The starting design is a 78-residue helical minibinder set against a largely helical surface of its target, a GTP-binding protein-like protein from Megamimivirinae. All structures and effects on binding described here are computed predictions, not measurements.

Target sequence: MNVDSTMINRIKNLNPKLFVTEIVDNNMTFTPEQDDGHIEYKRTLADCSNKKAEKYATQMRWRITENVRNQCATYFIGVDDDGTVVGLTEDEIIDCVKRFIDIASTISASITGIQLIHINSMLIIKIGVKIKKIYDNYLVEFGEKF

Starting design: DDERRELVREFLVKLLFSKEAVRNDTSKENFKYANRRNKRVDKELDRAFKEGLINREDYRKLKNMIKIFIKYIEKKLQ

Modelled complex:
Amino acid sequence: MNVDSTMINRIKNLNPKLFVTEIVDNNMTFTPEQDDGHIEYKRTLADCSNKKAEKYATQMRWRITENVRNQCATYFIGVDDDGTVVGLTEDEIIDCVKRFIDIASTISASITGIQLIHINSMLIIKIGVKIKKIYDNYLVEFGEKF
Amino acid sequence: DDERRELVREFLVKLLFSKEAVRNDTSKENFKYANRRNKRVDKELDRAFKEGLINREDYRKLKNMIKIFIKYIEKKLQ
């Protein structure tokens, strides 16, 4: 399946600052999600309640701070926890991105980019997210003693 | 010297972030996240000291902080 520039435009209509790319990778596979690290799988965010959004914001904050030096996390949406690629419809992708923007905003995190990935007949999204603020204040409070 | 200070900073930020996170959200789920983080940091701290990346004084301070915090978290998870 060829890259569909219409989906990129639809995502950019949600936020023109988003950096969106689209690729085909029929050989991409996923191992089961690890509890540790900065990578999170979600089957979908399209039916995410406000209560779930608060829980996901907490989870996102933990994923981002897993590596203090990089302070970024990677989400694959359209993938189950066991690594099974489920895929998303085009409308589900738009809903997922809307929800992801809301969740990231609740923790003042910035989306670094969105990649649409075609895996055979299925479509998933890869979203990068980071926190701009560094916890330098903790170092000032304790650095005098270290 | 600068690399040593940066590594100590990274350990400290991880521990303090975990402490603040569980102070602001006392759910059992959040304590499980903190426990996992602290045990991993504990192992990384031992490795960094064995490899000579941090000095003994910094190691003892960070180790004491993490031991107290792990004990607190595990008591809350029981």
């Amino acid at each position: 399946m060829n890259v569909d520039s219409t989906m990129i435009n639809r995502i950019k209509n949600l936020n023109p600052k988003l950096f969106v790319t689209e690729i085909v990778d029929n050989n991409m596979t996923f191992t089961p999600e690890q509890d540790d690290g900065h990578i999170e799988y979600k089957r979908t965010l399209a039916d995410c309640s406000n209560k779930k959004a608060e829980k996901y914001a907490t989870q996102m904050r933990w994923r981002i701070t897993e590596n203090v030096r990089n302070q970024c996390a990677t989400y694959f949406i359209g993938v189950d926890d066991d690594g099974t690629v489920v895929g998303l419809t085009e409308d589900e992708i738009i809903d997922c991105v809307k929800r992801f923007i809301d969740i990231a905003s609740t923790i003042s995190a910035s989306i670094t980019g969105i990649q649409l990935i075609h895996i055979n007949s299925m479509l998933i999204i890869k979203i990068g997210v980071k926190i701009k603020k560094i916890y330098d204040n903790y170092l000032v409070e304790f650095g005098e003693k270290f | 010297d600068d690399e040593r200070r940066e590594l100590v900073r990274e350990f400290l930020v991880k521990l303090l972030f975990s402490k603040e996170a569980v102070r602001n959200d006392t759910s059992k789920e959040n304590f499980k996240y903190a426990n996992r983080r602290n045990k991993r940091v504990d192992k990384e701290l031992d490795r960094a000291f064995k490899e000579g990346l941090i000095n003994r004084e910094d190691y003892r301070k960070l180790k004491n902080m993490i031991k107290i915090f792990i004990k607190y978290i595990e008591k809350k998870l029981q």

Binder helix 1 lies along target V68 and a hydrophobic stretch comprising Y135, Y138, L139, F142 and F146. Helices 1 and 2 together surround target W62, while helix 2 also forms salt bridges with target K55 and E66. Helix 3 rests against target F146. All mutations are in the binder, and each variant is compared with its parent, the best design up to that point.

A34P/R37K/L62M ranks far lower than the starting design. In the parent, A34 sits against target W62, R37 engages target W62, T65 and E66, and L62 meets target F146. The variant cannot be placed reliably, so its contacts are unknown. Proline may disrupt helix 2, but no mutation can be singled out.

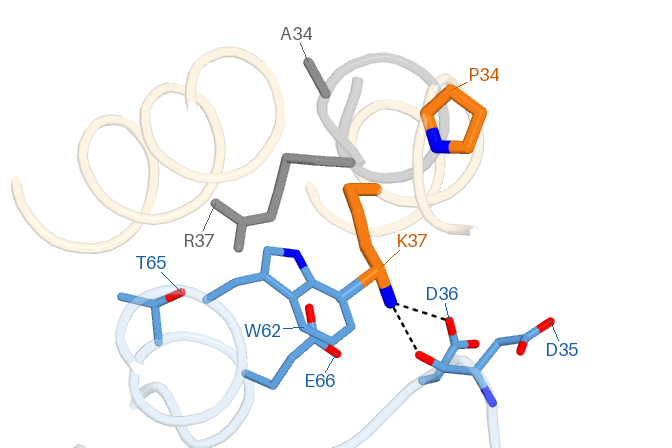
R37K and A34P near target W62, T65 and E66, with old side chains in gray, new ones in orange and target residues in blue. In every panel, a dashed line is a polar contact in that particular model; the description keeps to bonds found in a majority of the models.

E29L is predicted to boost binding and becomes the parent. This helix 2 position trades a salt bridge with target K55 for packing against both K55 and T58, and binder Y33 also reaches T58. Leucine plausibly suits the nonpolar surface offered by the lysine's carbon chain and the threonine's methyl group.

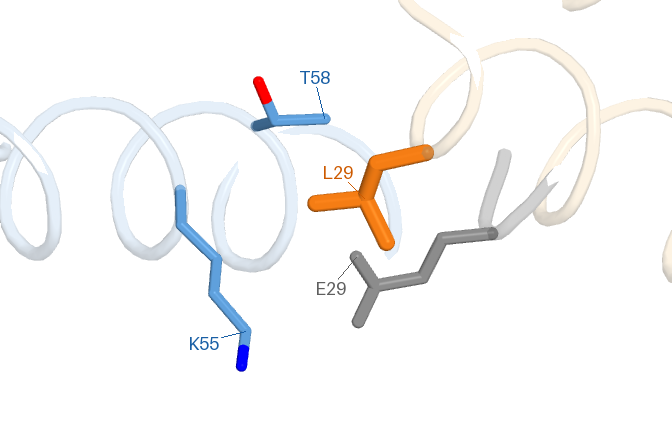
E29L beside target K55 and T58.

V13L/A21N/K61R outperforms the parent in silico and is carried forward. In helix 1, L13 keeps valine's contacts with target V68 and Y135. N21 retains alanine's contact with target W62, adding packing against target R61 and a hydrogen bond to T65. In helix 3, binder R61 only grazes target F142 and F146, where the parent's lysine has no stable contact. Position 21 gains the most, although its contribution is not isolated.

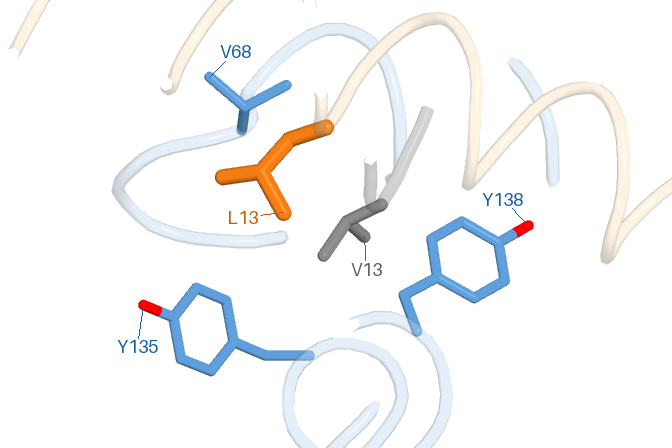
V13L with target V68, Y135 and Y138.

With K14Y, computed binding goes down. This helix 1 side chain moves from target V68 to T65, while binder E10, L16 and F17 lose their contacts with target V68, F142 and T65, respectively. The bulky ring may shift the helix, at a cost that new contacts with target K133 do not repay.

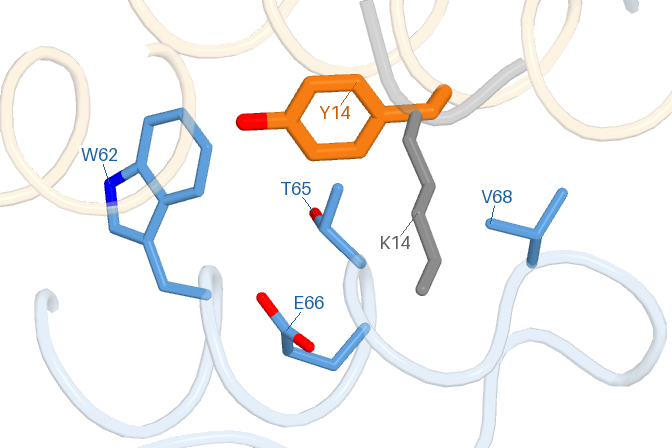
K14Y among target W62, T65, E66 and V68.

R40N ranks about level with the parent, which is retained. The helix 2 arginine forms salt bridges with target D36 and E66, whereas asparagine only brushes D36. Those bridges may be dispensable, or a new one between binder K14 and target E66 may compensate.

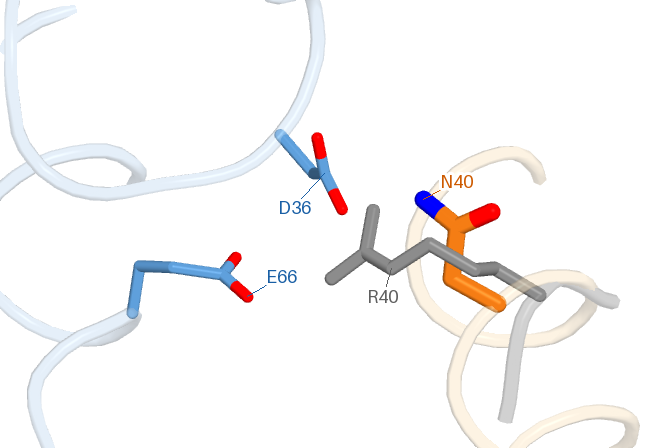
R40N opposite target D36 and E66.

M65F underperforms in silico. In the parent, this helix 3 methionine lies against target F142 and F146, but phenylalanine holds no consistent contact. A flexible chain probably fits these aromatic residues more easily than a rigid ring does.

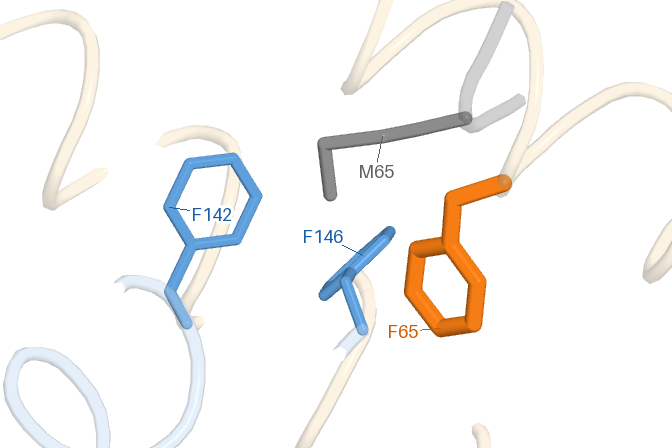
M65F with target F142 and F146.

N30S ranks higher and becomes the new parent. Serine preserves the hydrogen bond from helix 2 to target W62 but gives up packing against T58, and binder L13 gains contact with target L139. The smaller polar residue may let the helices settle better, though the contacts do not clearly explain the gain.

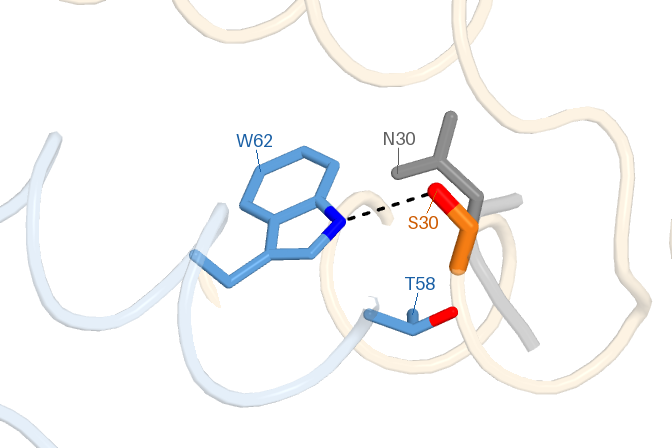
N30S next to target T58 and W62.

The reversion L29E is predicted to diminish binding. Glutamate still leans on target K55 but loses leucine's contact with T58, supporting the inference that covering both residues is useful.

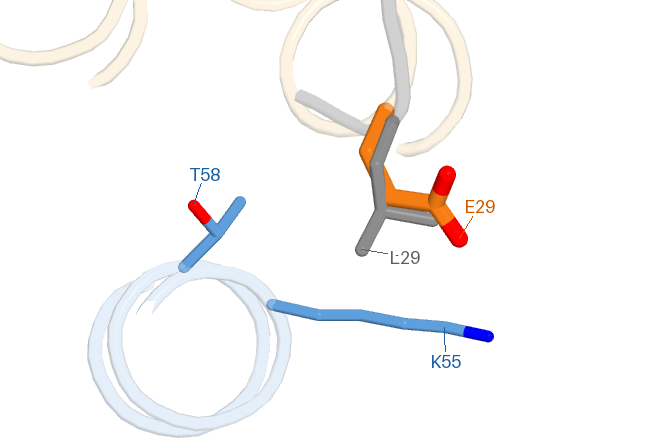
L29E with target K55 and T58.

L29A ranks far worse than the parent. Leucine spans target K55 and T58, whereas the alanine variant has no dependable modelled placement. Nonpolar character alone thus seems insufficient: the position probably needs reach, which even glutamate partly supplies.

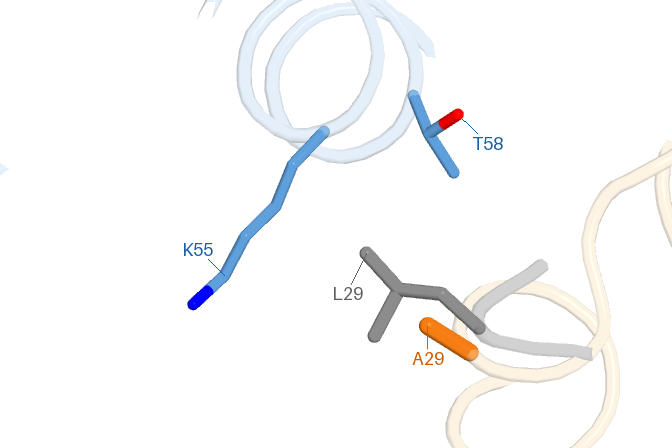
L29A overlaid on the parent's pose, with target K55 and T58.

Computed binding goes down sharply with N21R/V22E/A34Y. All three parent residues touch target W62, and N21 also hydrogen-bonds to target T65. No trustworthy arrangement emerges for the variant. Larger or charged side chains may crowd the tryptophan's niche, but their separate effects are unresolved.

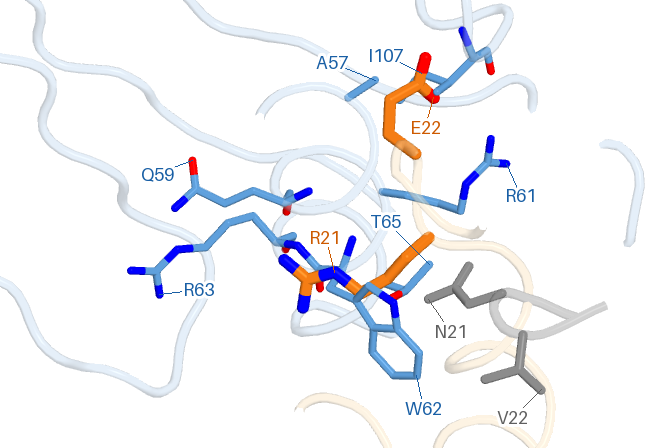
N21R and V22E overlaid on the parent's pose, near target R61, W62 and T65.

E10S leaves computed binding essentially unchanged and is not kept. The helix 1 glutamate contacts target V68 and pairs with R69, while serine merely skims V68. This salt bridge appears to contribute little.

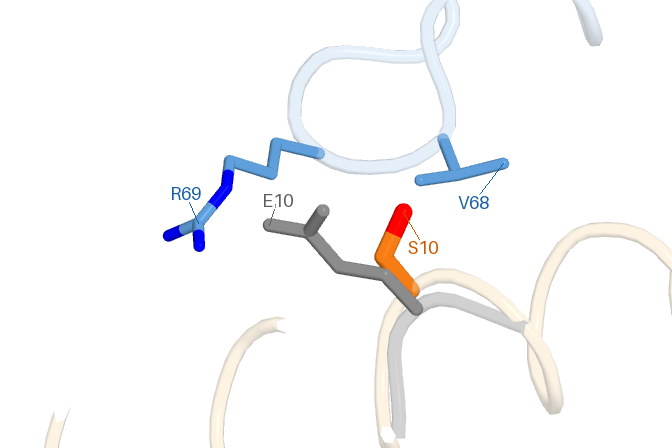
E10S alongside target V68 and R69.

L13T/L29E/R37F ranks about the same as the parent and is not adopted. T13 keeps target V68 but loses L139, and E29 makes only glancing contact with target K55 and T58. F37 lacks arginine's hydrogen bonds and salt bridge, yet lies against target W62, T65 and E66. Since L29E alone ranks lower, the other mutations apparently offset it, perhaps through the ring's packing.

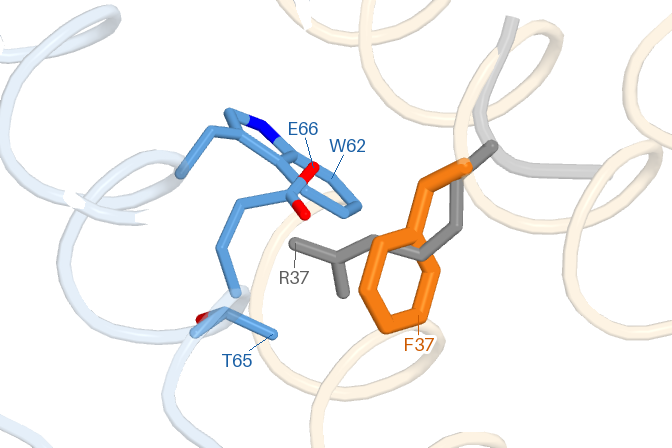
R37F with target W62, T65 and E66.

E6R makes no appreciable difference in silico, and the parent stands. The helix 1 glutamate scarcely reaches target R69, and arginine places a like charge nearby. Tolerance of this charge reversal suggests a peripheral position.

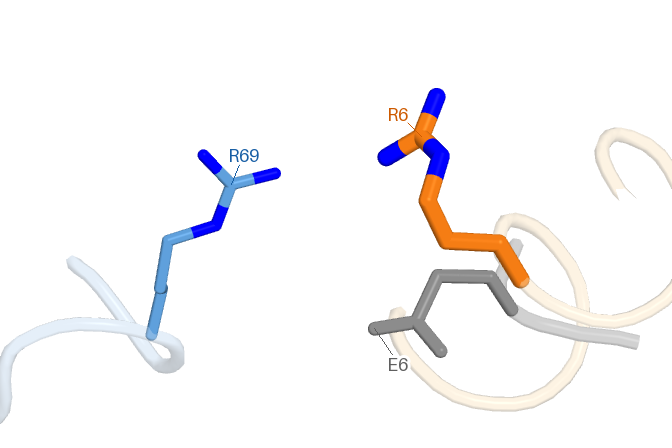
E6R near target R69.

R37S ranks lower. Arginine lies across target W62 and T65, hydrogen-bonds to the W62 backbone and to T65, and forms a salt bridge with E66. Serine offers only a hydrogen bond to E66. Given the tolerated variant containing F37, lost bulk may matter more than lost charge.

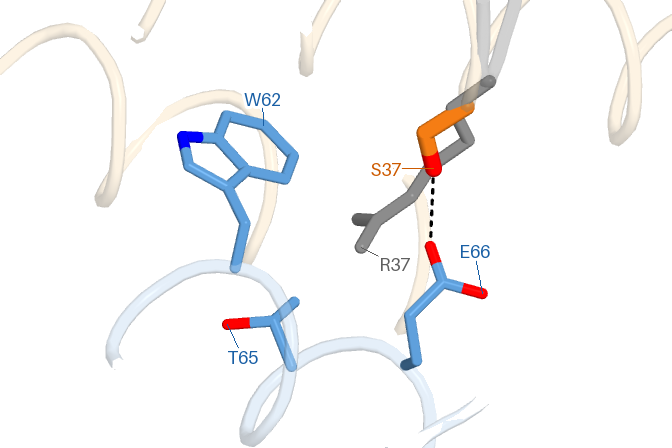
R37S facing target W62, T65 and E66.

E10K performs on a par with the parent in silico and is set aside. Lysine forfeits the salt bridge with target R69 and most of the contact with V68. As with serine, the result suggests that position 10 need not be acidic.

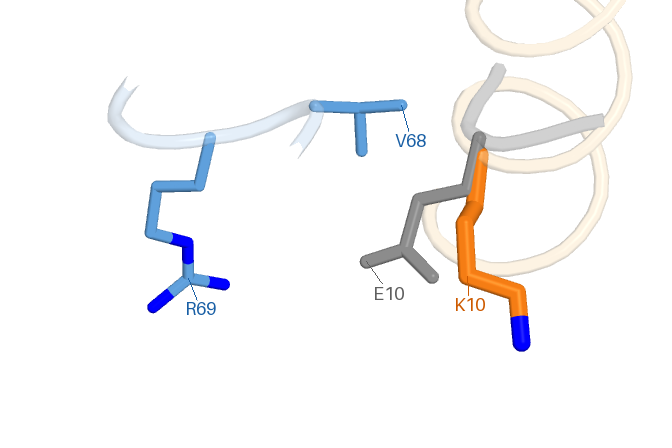
E10K with target V68 and R69.

L16I leaves the ranking about where it is, so leucine stays. Its packing from helix 1 against target Y138 and L139 gives way to marginal contacts with I134 and L139. The contacts do not explain why this looser fit carries no evident cost.

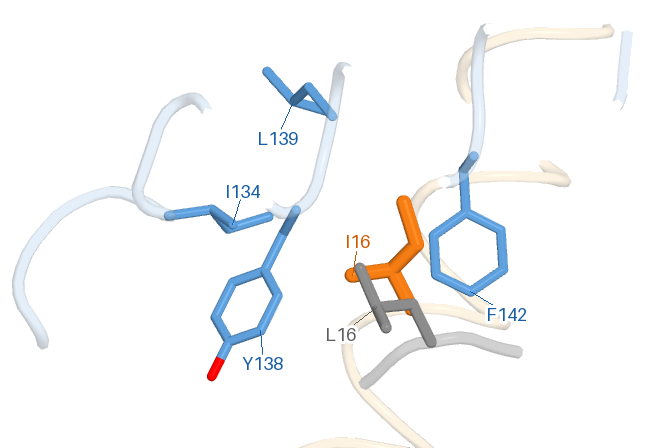
L16I among target I134, Y138, L139 and F142.

L13M/L29F/A34G underperforms the parent in silico. M13 preserves the contacts with target V68 and L139, but F29 keeps only target K55, losing T58, and G34 has little of alanine's contact with target W62. Either loss, or glycine's tendency to loosen a helix, could be responsible.

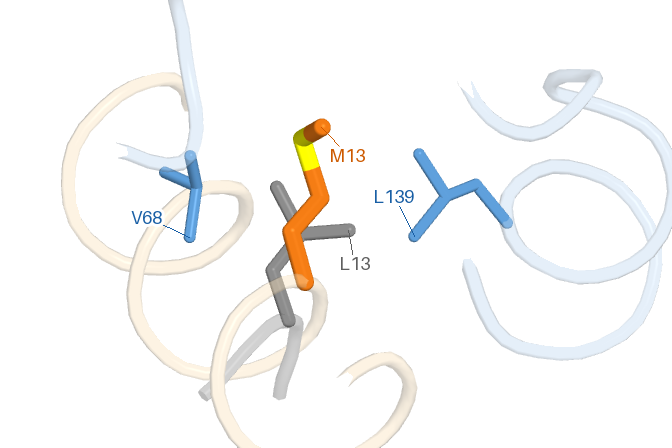
L13M beside target V68 and L139.

The best design overall is V13L/A21N/E29L/N30S/K61R, which ranks far higher than the starting design and has a confidently predicted interface.

Final design: DDERRELVREFLLKLLFSKENVRNDTSKLSFKYANRRNKRVDKELDRAFKEGLINREDYRRLKNMIKIFIKYIEKKLQ

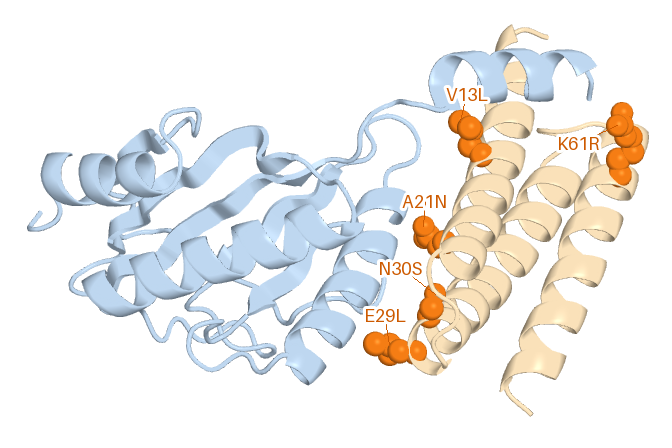
The final complex, with the target in pale blue, the binder in pale orange and side chains that differ from the start as orange spheres.

The predictions favor a binder that closely surrounds target W62 and covers the adjacent K55 and T58. Leucine is the preferred residue tested at binder position 29, and a small hydrogen-bonding serine is favored at 30. Position 37 appears to need a large side chain across target W62 and T65, with arginine also supplying polar bonds. Binder N21, V22, Y33 and A34 line the tryptophan's niche, although none is tested alone. Along the hydrophobic stretch and target V68, the favored design uses nonpolar L12, L13, L16 and F17, while binder R61 and L62 meet target F146.

The predictions argue against short side chains at binder positions 29 and 37, tyrosine at 14 and phenylalanine at 65. Less certainly, because the evidence comes from combined mutations, they disfavor proline or glycine at 34 and larger residues at 21, 22 and 34. Changing the charge at 6, 10 or 40 has little computed effect, suggesting that this surface rewards close fit more than additional salt bridges.